# Single-residue variants of a nanobody against a Thermomonosporaceae sigma factor domain protein

The target is the RNA polymerase sigma factor 70 region 4 type 2 domain-containing protein from Thermomonosporaceae.

Target sequence: MGKNTGSFAPGLPGERMRPAVVARAFQTLPSVHREILTETVFRERSVNEAAASLGVPVDVVKVRVYHALRALSTALDAPRPTA

Starting nanobody, numbered sequentially along the chain: QWQLVESGGGLVQAGGSLRLSCTASGFTFRIPLMGWYRQTAGNEREWVAAIISRGITVYADSVKGRFTISRDNAKNTVYLQMNSLKPEDTAVYYCAALVRVRSGLFDGSYYWGQGTPVTVSS

Computed backbone of the complex, before any changes:
């Protein structure tokens, strides 16, 4: 399926980025973002468990999750059409 | 067979409310993250709100206190209640999900919907 021009291709039902693409984007993130996403999203720890594991307050966990999601979304949104 | 289906967008006056819905269907693996991002006419993308499987909710500062994300796990449906809407909330709102496809820590796929337009007029 073709993409629109610009910085973001519109999604069709079932559109996805494959795990290898997601893993590569994840590896480009600063370690603080990788750490918080690993705890909360991939290991599915609660906010309290993640806070205890990382030695930070709960509010810091939430702030870090938000920024890590922004960074991951930016890393995923840079498609490079091949010439 | 697997899809994200958004609904609830439309035209609303400033100060009004809308409720967006997004249902993930046809998938049996866990969906540890569902959420909403929006894209304006200037192609700027902003992660608006997300809900994670253990109940962690996060919001952009621009929407805190006005938007509420919630999730019905039995239906694999996420909702975004948008109150006190402002013209700057005008965007196409996209549902997104991070889905585990295998047991590995980094073995997940990222999915998104087609978007639902929201226009807030003054």
């Amino acid at each position: 399926m073709g993409k629109n021009t610009g910085s973001f291709a519109p999604g069709l039902p079932g559109e996805r980025m494959r795990p290898a693409v997601v893993a590569r984007a994840f590896q480009t993130l600063p370690s603080v973002h990788r750490e918080i996403l690993t705890e909360t999203v991939f290991r599915e720890r609660s906010v309290n468990e993640a806070a205890a594991s990382l030695g930070v307050p709960v509010d810091v966990v939430k702030v870090r999750v938000y920024h890590a999601l922004r960074a991951l979304s930016t890393a995923l949104d840079a498609p490079r059409p091949t010439a | 067979q697997w899809q994200l289906v958004e609904s609830g967008g439309g035209l609303v006056q400033a100060g009004g409310s809308l409720r967006l819905s997004c249902t993930a269907s046809g998938f049996t693996f866990r969906i540890p993250l569902m959420g909403w991002y929006r894209q304006t006419a200037g192609n700027e993308r902003e992660w608006v709100a997300a809900i994670i499987s253990r109940g962690i909710t996060v919001y952009a500062d621009s929407v805190k206190g006005r938007f509420t994300i919630s999730r019905d796990n039995a239906k694999n449906t996420v909702y975004l209640q948008m109150n006190s809407l402002k013209p700057e909330d005008t965007a196409v709102y996209y549902c997104a999900a991070l889905v585990r496809v295998r047991s590995g820590l980094f073995d997940g796929s990222y999915y998104w919907g087609q978007g639902t337009p929201v226009t807030v007029s003054s």

All structures and outcomes described here are computational predictions, not measurements.

## R30E

Replacing Arg30 in the binder's CDR1 with glutamate leaves predicted binding essentially unchanged. The arginine forms a salt bridge with target Glu44, whereas the glutamate finds no stable partner. The bridge appears dispensable, perhaps because binder Ser53 and Arg100 also engage Glu44.

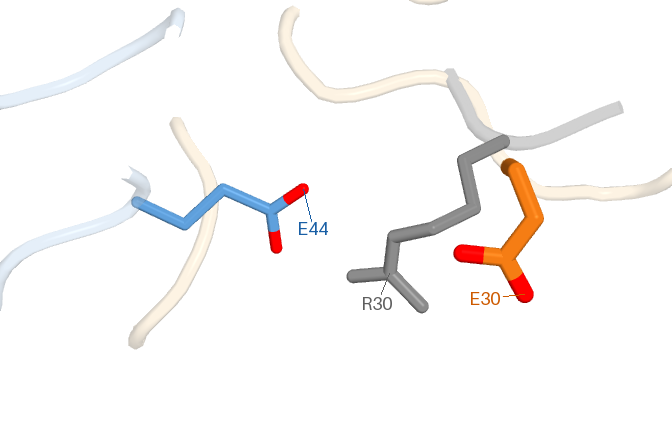
R30E beside target Glu44, with the old side chain in gray, the new one in orange and the target in blue. Throughout, dashed lines are the polar contacts of just the one model drawn; some don't hold up in repeat predictions, and the text doesn't count them.

## L98D

The CDR3 mutant L98D ranks far worse than the running best, still the starting design. Leu98 rests against target Phe42, and with aspartate the binder cannot be placed reliably, so its new contacts are unknown. A likely cause is the cost of burying a charge against an aromatic ring.

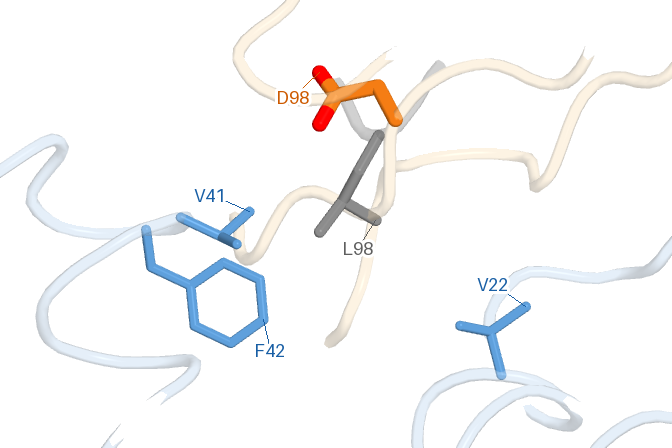
L98D with target Val22, Val41 and Phe42.

## Y110D

Aspartate in place of CDR3 Tyr110 is predicted to destabilize the complex. The tyrosine lies against target Met17 and Leu76 and makes a backbone-to-backbone hydrogen bond with Met17. Asp110 exchanges all of these for a contact with target Val22, and the binder shifts. This mutant alone cannot separate loss of the ring from loss of the backbone bond.

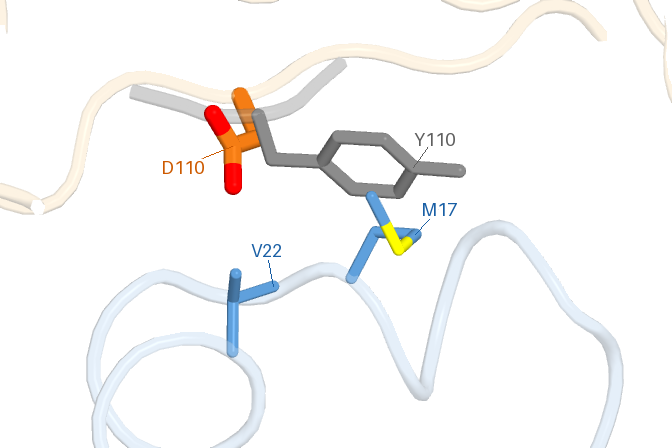
Y110D with target Met17 and Val22, the old binder superimposed on the new pose.

## R30S

With serine at binder position 30, the design ranks about level with the running best. A hydrogen bond to target Glu44 takes the place of the salt bridge. Together with R30E, this suggests that the position needs neither a long side chain nor a positive charge.

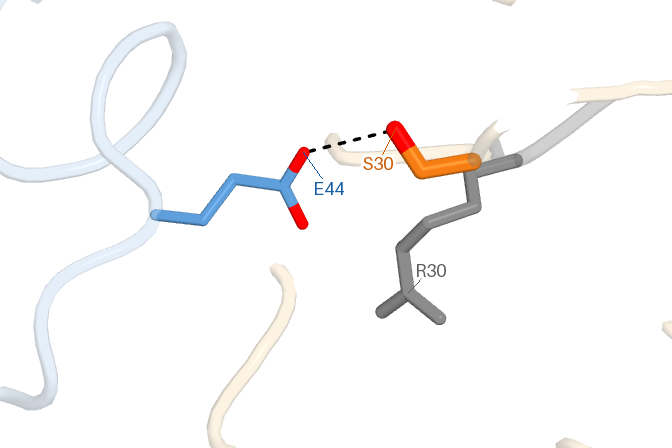
R30S beside target Glu44.

## S109R

The CDR3 replacement S109R has no clear effect on predicted binding. Ser109 hydrogen-bonds to target Arg16, while the arginine leans on target Pro19 instead. The two contacts may be of similar value, or both may matter little.

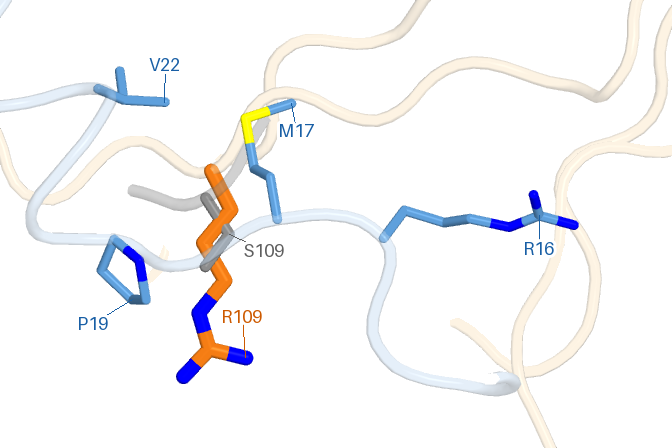
S109R with target Arg16, Met17, Pro19 and Val22.

## I52T

The CDR2 mutant I52T outperforms the starting design in silico and becomes the running best. Ile52 sits against target Val41, whereas threonine only grazes Thr40 and Val41, and binder Ser109 loses its hydrogen bond to target Arg16. These contacts do not explain the gain. Possibly a smaller, more polar side chain fits more easily beside this target helix.

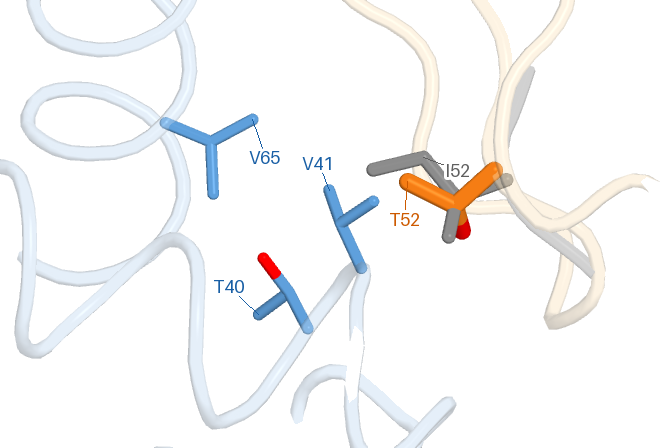
I52T with target Thr40, Val41 and Val65.

## T52R

Changing the new Thr52 to arginine sharply reduces predicted binding, so threonine stays. Arg52 hydrogen-bonds to the backbone of target Thr40 and Arg45, but the binder moves. Its Arg54, Ile56 and Val58 lose their packing against target Arg45, Thr40 and Val65, respectively. The long side chain seems to make room for itself at the expense of the rest of CDR2.

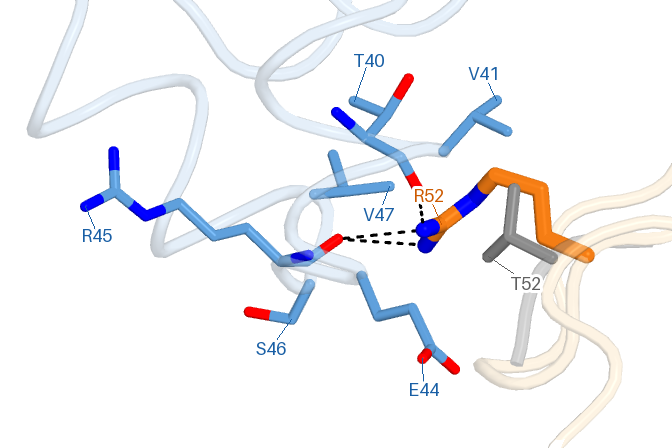
T52R with target Thr40, Val41 and Glu44 through Val47.

## R54H

Histidine at CDR2 position 54 ranks about the same as the arginine of the running best. It gives up the salt bridge to target Glu49, but keeps the hydrogen bond to the Glu44 backbone and the packing against target Arg45 and Ser46. The retained loop contacts may matter more than the charge, although contacts also change elsewhere.

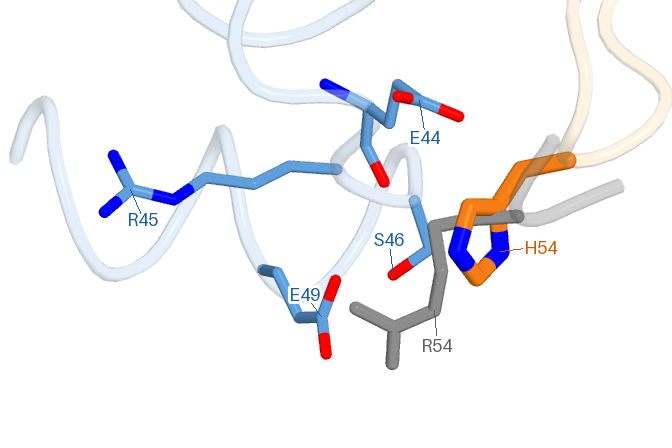
R54H with target Glu44, Arg45, Ser46 and Glu49.

## Y110T

Predicted binding holds steady when binder Tyr110 becomes threonine. Packing against target Met17 and Leu76 disappears, yet the backbone hydrogen bond with Met17 survives. Since Y110D loses that bond and ranks worse, the backbone pairing looks more important than the ring, though aspartate's charge may also contribute.

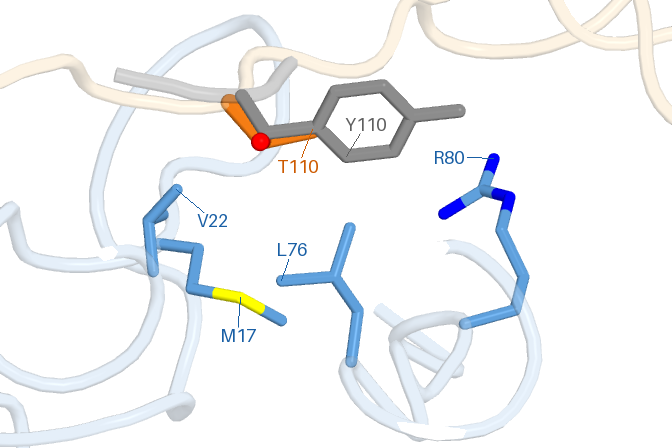
Y110T with target Met17, Val22, Leu76 and Arg80.

## S109D

The S109D mutant performs on a par with the running best in silico. In this background, binder Ser109 only brushes the target. Aspartate contacts target Arg16 and Pro19 and forms a salt bridge with Arg16. The cost of stripping water from the two charges may cancel their attraction.

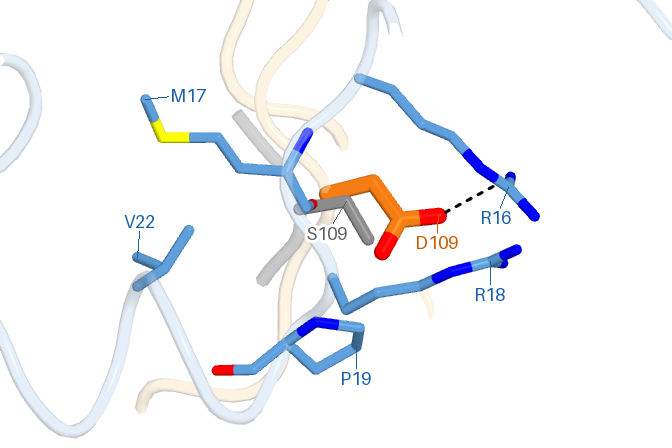
S109D with target Arg16 through Pro19 and Val22.

## I56L

Exchanging CDR2 Ile56 for leucine makes little difference to the ranking. Both isomers contact target Thr40 and Val47, and leucine also reaches Val65. This largely nonpolar patch appears to accept either shape.

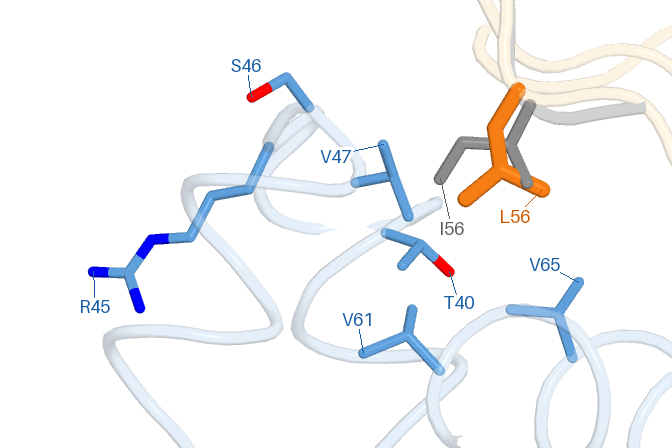
I56L with target residues including Thr40, Val47 and Val65.

## R54Q

The binder carrying R54Q is predicted to bind about as tightly as the running best. Like histidine, glutamine keeps the hydrogen bond to the target Glu44 backbone and lies along target Arg45 and Ser46, without a salt bridge to Glu49. This strengthens the inference that the bridge is optional.

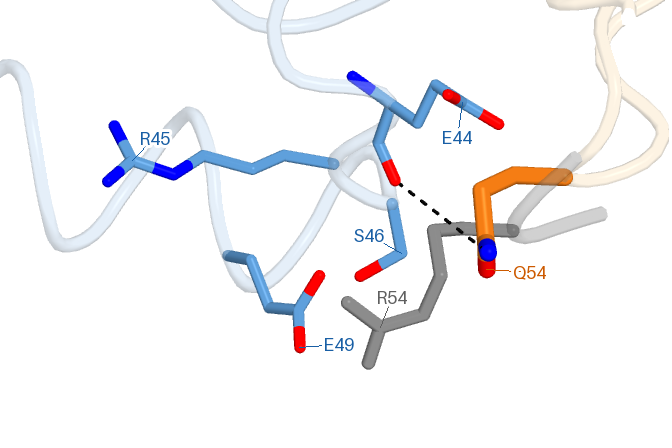
R54Q with target Glu44, Arg45, Ser46 and Glu49.

## Y111F

Phenylalanine in place of CDR3 Tyr111 leaves the modelled stability of the complex much as it was. Either ring rests on target Arg16, so the hydroxyl seems unnecessary. A salt bridge also appears between binder Asp61 and target Arg70, with no evident net benefit.

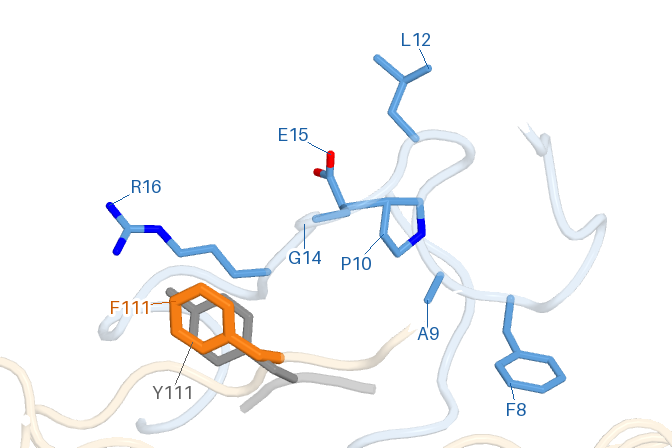
Y111F with target residues including Phe8, Gly14 and Arg16.

## P32L

The CDR1 replacement P32L improves predicted binding and is carried forward, making I52T+P32L the running best. Pro32 touches target Val41 and Glu44, whereas leucine contacts Phe42 and Glu44. Binder Leu105 in CDR3 also gains contacts with target Phe42 and Arg43. Fuller hydrophobic cover of Phe42 is a plausible explanation, and removing proline may also let CDR1 adjust.

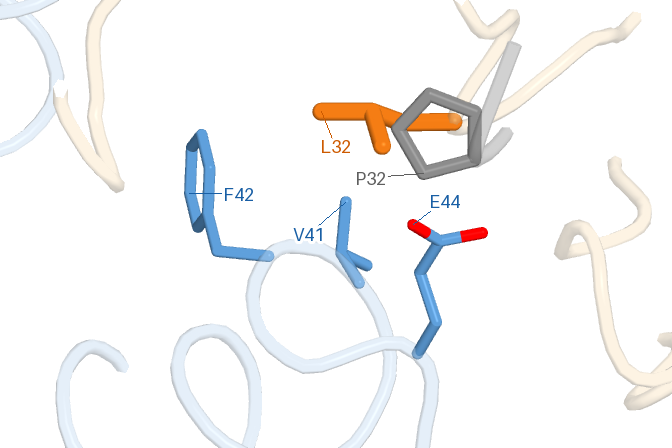
P32L with target Val41, Phe42 and Glu44.

## Y110F

Added to I52T+P32L, Y110F ranks neither clearly better nor clearly worse. Binder Phe110 no longer packs against target Met17, but retains the backbone hydrogen bond to it and the contact with Leu76. As with threonine, tolerance coincides with an intact backbone pairing.

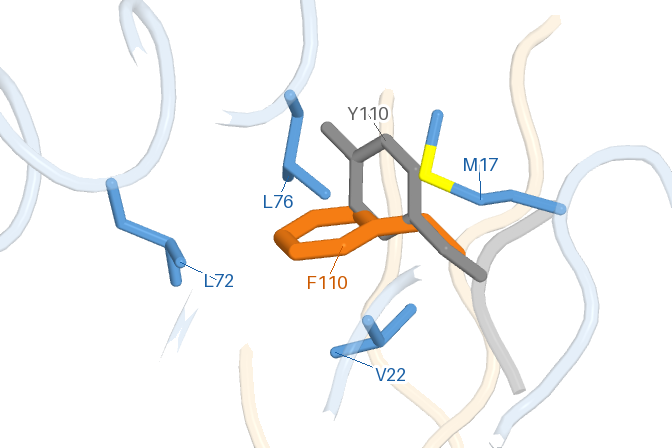
Y110F with target Met17, Val22, Leu72 and Leu76.

## G108A

Alanine at CDR3 Gly108 is predicted to stabilize the complex and joins the running best. Both residues make only glancing contact around target Arg18, Pro19 and Val22, with alanine also approaching Phe42. Elsewhere, the backbone of binder Tyr59 gains a hydrogen bond to target Tyr66, while binder Arg45 leaves target Phe8. The contacts offer no firm explanation, but the methyl group may fill a small gap or stiffen the loop.

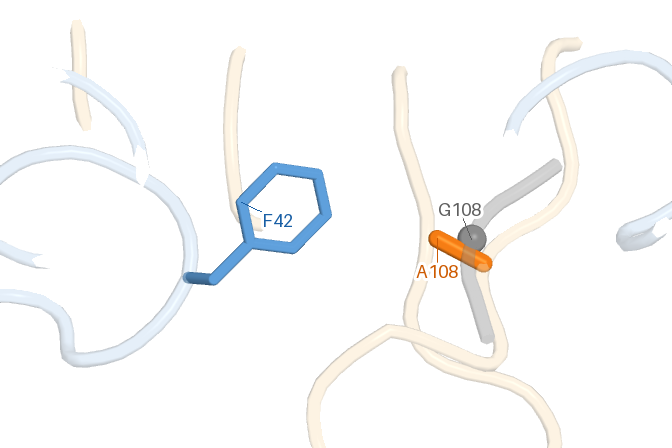
G108A beside target Phe42.

## I52T+P32L+G108A

The overall best design combines these three replacements and ranks far better than the starting design.

Final sequence: QWQLVESGGGLVQAGGSLRLSCTASGFTFRILLMGWYRQTAGNEREWVAAITSRGITVYADSVKGRFTISRDNAKNTVYLQMNSLKPEDTAVYYCAALVRVRSGLFDASYYWGQGTPVTVSS

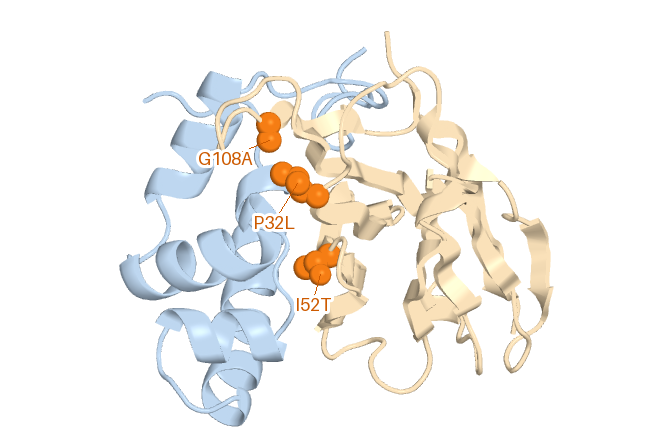
The final complex, with the target in pale blue, the binder in pale orange and the side chains of I52T+P32L+G108A as orange spheres.

## What the predictions favor

The predictions favor hydrophobic side chains around target Phe42, supplied here by binder Leu32, Leu98, Leu105 and Phe106, with alanine preferred to glycine at nearby position 108. They also favor backbone pairing between binder position 110 and target Met17, which tyrosine, phenylalanine and threonine all support.

In CDR2, compact threonine is the best residue tried at position 52, and it contacts target Leu69 in the final model. Position 56 accepts isoleucine or leucine, and position 54 accepts arginine, histidine or glutamine, each bonding to the target Glu44 backbone. Binder Ser53 and Arg100 also engage Glu44, while framework Tyr37, Arg45, Trp47 and Asp61 meet the target helix bearing Arg70, Ser73 and Asp77, though none of these binder positions is tested.

Adding or removing salt bridges at binder positions 30, 54 and 109 changes predicted binding little. The replacements to avoid are aspartate at 110, which loses the backbone pairing, and above all aspartate at 98 beside target Phe42 and a bulky arginine at 52.